Client: The target is the damage-inducible protein DinB from Paenibacillus, or possibly one domain of it. Its site consists mostly of helices, with some loop residues.

The target sequence is: MNILTSQYEMIKRTRESLFRMCETMSPAAYLQTANALGGESIRNLHVHVTDCYRVWLGVRGLGRSIPKLKPESIRDVQEMRALFAKTDLLVDDFLHKFKDNWDADIQASWMSETAELSELWLFTHCTTHEFHHRGQITKIARLLGTIPPKMNLSKIK

The starting minibinder, 67 residues long, is: SEEDRDYAEGAAARFLFSANNGHFPILPVIVDMLTKEQVEYFLEAVKEMTDNPKIIELAEEAVRKRR

How should I read the outcomes?

Consultant: As presumably sensible estimates, since the structures and effects on binding are all computed, not measured.

Client: The first mutant is A13K+F17N, in binder helix 1. Both original residues rest against target F131, and F17 also meets target M10 and I11. What happens?

Consultant: Predicted binding is much weaker, and no reliable pose emerges. Polar side chains probably suit this hydrophobic patch poorly, though neither replacement can be blamed alone.

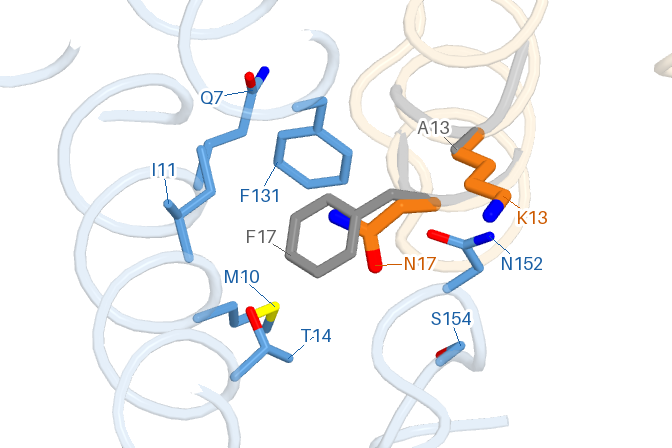
A13K+F17N overlaid on the earlier pose, with old side chains gray, new ones orange, and target residues, including M10, I11 and F131, blue. In every panel, a dashed line is a polar contact in that particular model; a bond that most other predictions lack is treated as absent in the text.

Client: What about F17L alone, at that same patch?

Consultant: The modelled interaction gets stronger, making this the running best. L17 still touches target M10 and I11, while binder Y7 gains contacts with target T128 and H132, and binder R14 with I11. A smaller hydrophobic residue may let the helix settle closer.

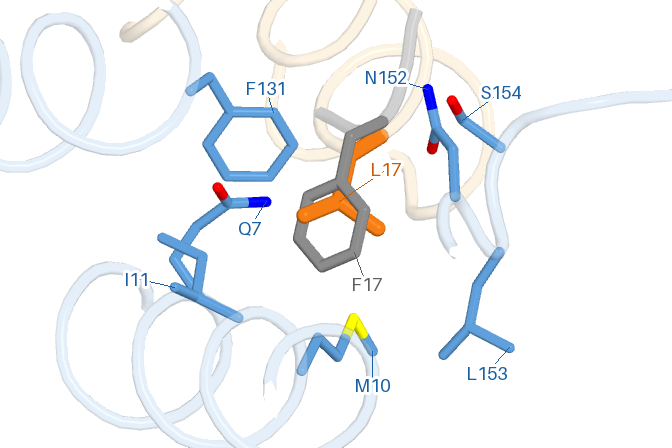
F17L beside target M10, I11 and F131.

Client: In helix 1, binder D6 forms a salt bridge with target K139. How does D6E fare?

Consultant: It is far inferior by the score and is dropped. E6 keeps the bridge and adds a hydrogen bond to target Q136, while binder Y7 loses target T128. These small changes hardly explain the decline.

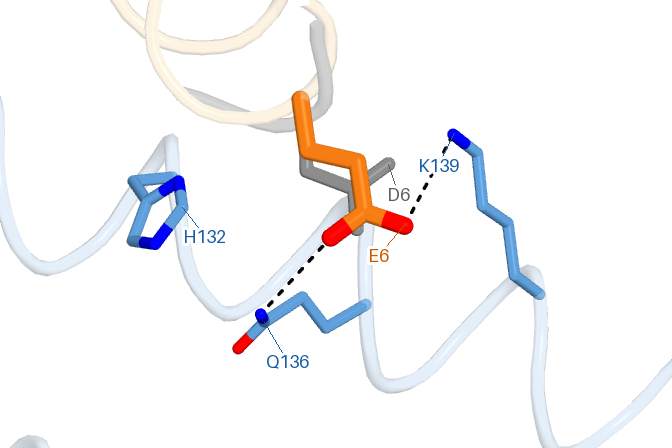
D6E with target H132, Q136 and K139.

Client: In helix 2, I26 lies against target L4 and Q7, and M33 against target W121, T124 and H125. What does I26K+M33I do?

Consultant: The predicted effect is strongly negative, leaving the binder's placement uncertain. Lysine may bury a charge, or branched isoleucine may fit worse than flexible methionine.

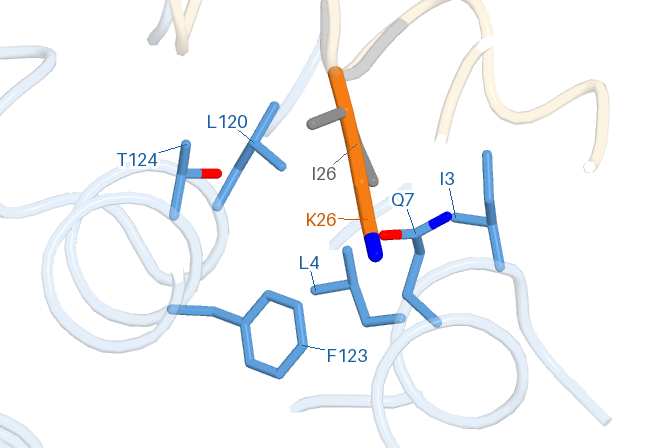
I26K superimposed on the earlier pose, near target L4, Q7 and F123.

Client: And V29H? That helix 2 valine nestles against target L120, W121 and T124.

Consultant: It is predicted to be highly deleterious. No dependable complex appears, perhaps because histidine is too large and polar for this mostly nonpolar surface.

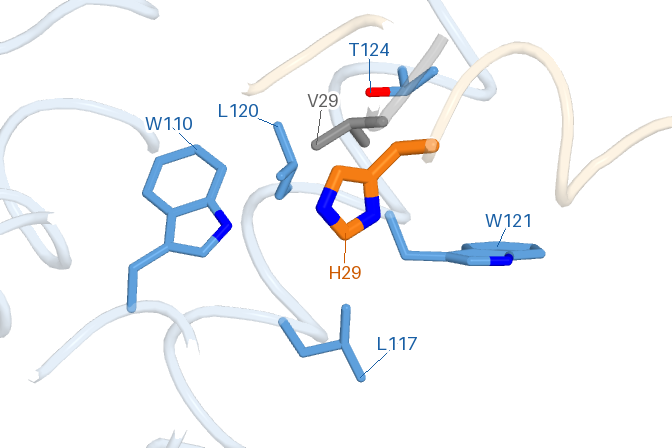
V29H among target L120, W121 and T124.

Client: L16Q+L17S replaces two helix 1 leucines, the former touching target S154, the latter M10 and I11. What follows?

Consultant: The modelled interaction gets far weaker, with no trustworthy pose. Both mutants with a polar residue at 17 fare badly, suggesting that it needs hydrophobicity, although each includes another replacement.

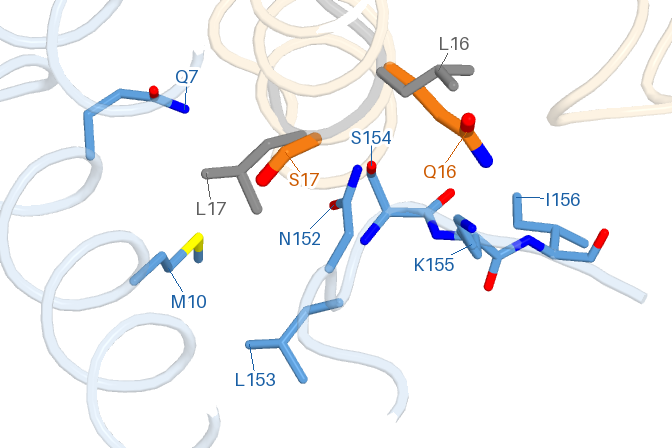
L16Q+L17S laid over the earlier pose, near target M10, L153 and S154.

Client: Binder R67, at the chain's end, has no consistent contact with the target. Does R67H matter?

Consultant: Yes, predicted binding is much weaker. H67 finds no steady partner either, but the binder shifts, separating its Y7 from target T128 and its R14 from target I11. The contacts do not reveal why.

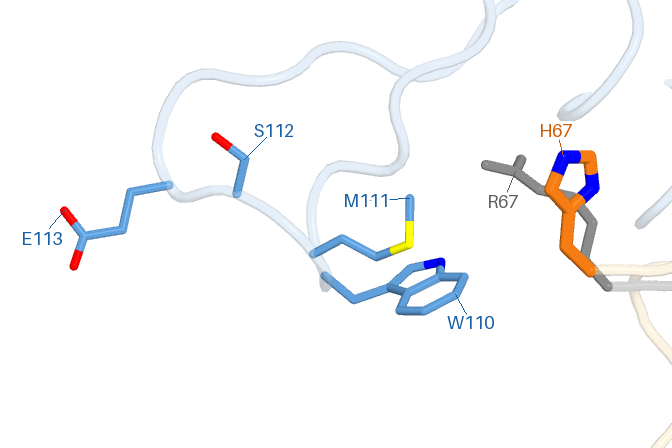
R67H with target W110 through E113.

Client: A11, in binder helix 1, only grazes target T128. What about A11Q?

Consultant: This mutant is far inferior by the score and cannot be placed reliably. There may be too little room there for glutamine.

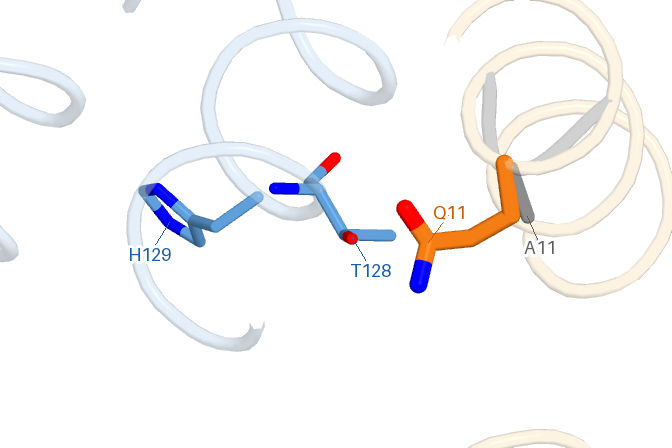
A11Q overlaid on the earlier pose, beside target T128 and H129.

Client: P25, early in binder helix 2, leans on target I3. How does P25L do?

Consultant: The predicted effect is sharply negative, and the pose becomes doubtful. Leucine is also nonpolar, so proline's compact, rigid ring may be what matters.

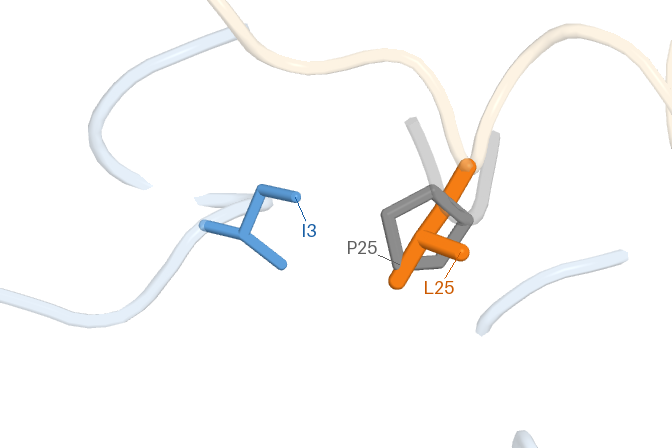
P25L placed on the earlier pose, next to target I3.

Client: And R67K, at the terminal arginine that lacks a steady partner?

Consultant: Predicted binding is much stronger, so F17L+R67K becomes the running best. K67 makes no lasting contact, but binder P25 gains target W102, and binder I30 gains target T124. Retaining positive charge might distinguish lysine from histidine, but cannot explain its advantage over arginine.

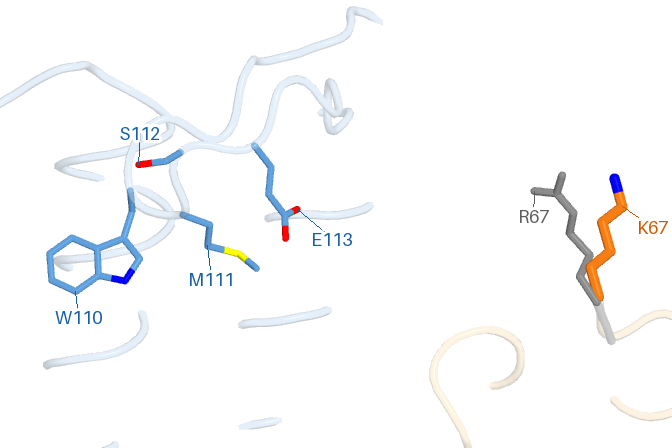
R67K with target W110 through E113.

Client: Binder N21, in helix 1, touches target M10 and K155 and hydrogen-bonds to the backbone of S154 and I156. Binder H23, in the adjoining loop, meets target I3, S6, Q7 and M10. What does N21D+H23W do?

Consultant: It is predicted to be roughly neutral and is not kept. D21 merely brushes target Q7 and M10, while W23 lies against target I3, L4 and L120. New hydrophobic contact may offset the lost hydrogen bonds.

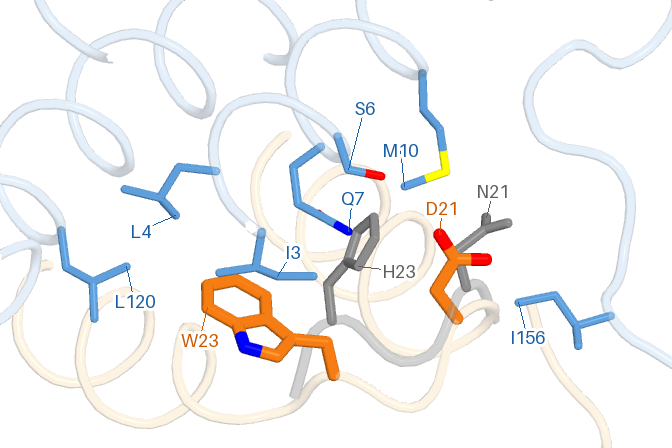
N21D+H23W with target I3, L4, Q7, M10 and L120.

Client: What about D6E+R14H, in helix 1? D6 pairs with target K139, while R14 hydrogen-bonds to target Q7 and T127 and rests against T127, T128 and F131.

Consultant: The pair is superior by the score and joins the running best. E6 keeps its bridge and bonds to target Q136. H14 preserves arginine's contacts and adds a hydrogen bond to T128, while binder L17 gains F131. Compact histidine may suit these neutral polar partners. D6E alone is unfavorable on the earlier background, which points toward R14H, but no mutant isolates it.

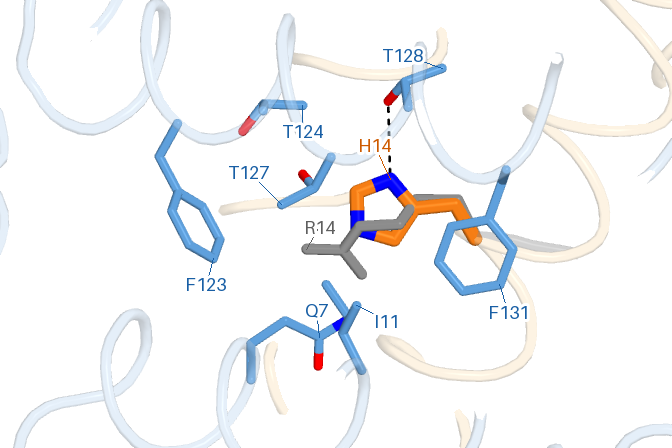
R14H among target Q7, T127, T128 and F131.

Client: Binder I30, in helix 2, now only skims target T124 and T128. What comes of I30H?

Consultant: The modelled interaction gets much weaker. The binder moves and H30 hydrogen-bonds to target K68, while binder E2, Y7 and A13 lose contacts with target K139, H132 and F131, respectively. The new bond probably cannot repay the disruption of helix 1's contacts.

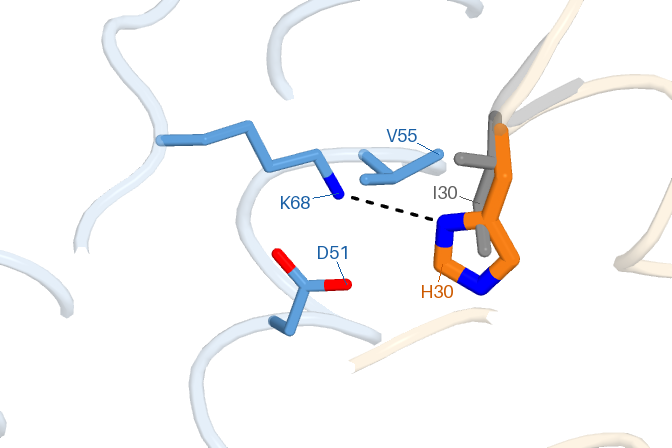
I30H near target D51, V55 and K68, with the old binder overlaid on the new pose.

Client: In helix 1, E2 and E6 both form salt bridges with target K139, and E6 also bonds to target Q136. What about E2D+E6Q?

Consultant: Predicted binding is about the same, so the running best stands. D2 has no regular partner, Q6 rests against Q136, and binder Y7 loses its backbone hydrogen bond with target H132. These salt bridges seem dispensable, perhaps because water competes for the charges.

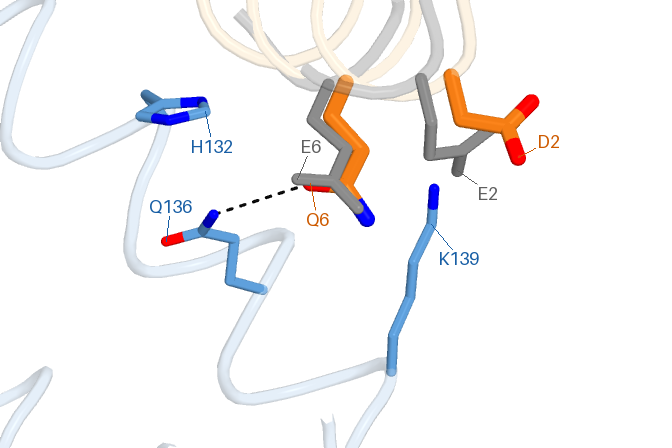
E2D+E6Q with target H132, Q136 and K139.

Client: And E6P, replacing that same partner of target Q136 and K139?

Consultant: The predicted effect is negligible, and the replacement is not adopted. P6 lightly touches target H132, and binder E2 loses its bridge to K139. Proline may be tolerated because it sits near the helix's beginning.

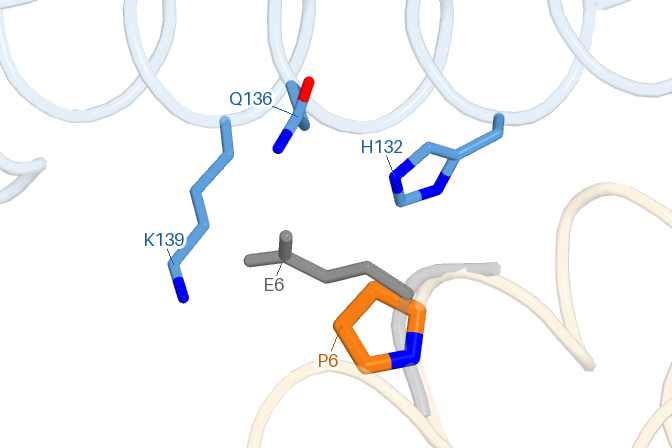
E6P beside target H132, Q136 and K139.

Client: Binder M33 contacts target W121, T124 and H125. How does M33L compare?

Consultant: It is about level by the score, so methionine stays. L33 keeps W121 and T124 and trades H125 for target T128, suggesting that a similarly sized hydrophobic residue can serve.

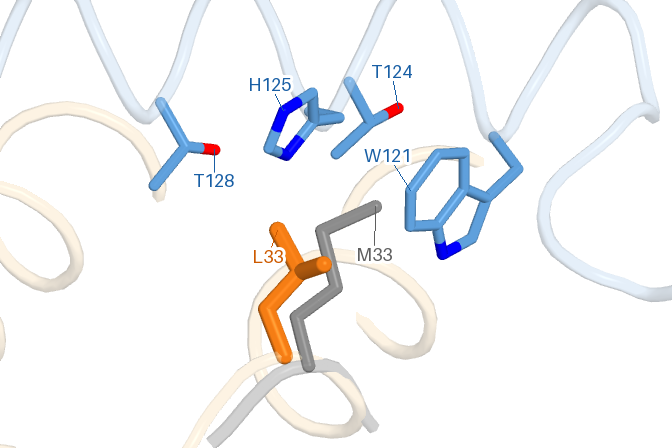
M33L against target W121, T124, H125 and T128.

Client: Which design is best overall?

Consultant: D6E+R14H+F17L+R67K, with a confidently modelled interface and far stronger predicted binding than the start.

Its sequence is: SEEDREYAEGAAAHFLLSANNGHFPILPVIVDMLTKEQVEYFLEAVKEMTDNPKIIELAEEAVRKRK

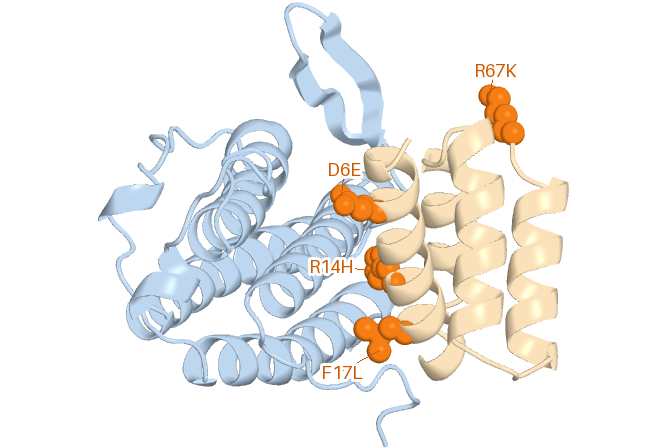
The whole final complex, with the target pale blue, the binder pale orange, and side chains differing from the start as orange spheres.

Client: So what does this target want from a binder?

Consultant: The predictions favor two helices presenting hydrophobic side chains around a polar center. In helix 1, position 17 prefers leucine to phenylalanine against target M10, I11 and F131, with small alanines retained at 11 and 13. Position 14 supplies hydrogen bonds, with histidine reaching target Q7, T127 and T128. In helix 2, the favored residues are P25 against target I3, I26 against L4 and Q7, and V29 plus methionine or leucine at 33 against W121 and T124.

Binder positions 2, 6, 21 and 23 look more negotiable, although D6E alone fares badly. The predictions argue against polar or charged residues on the hydrophobic patches, glutamine at 11, leucine at 25 and histidine at 30. They also favor lysine and disfavor histidine at 67, for reasons the contacts leave unexplained.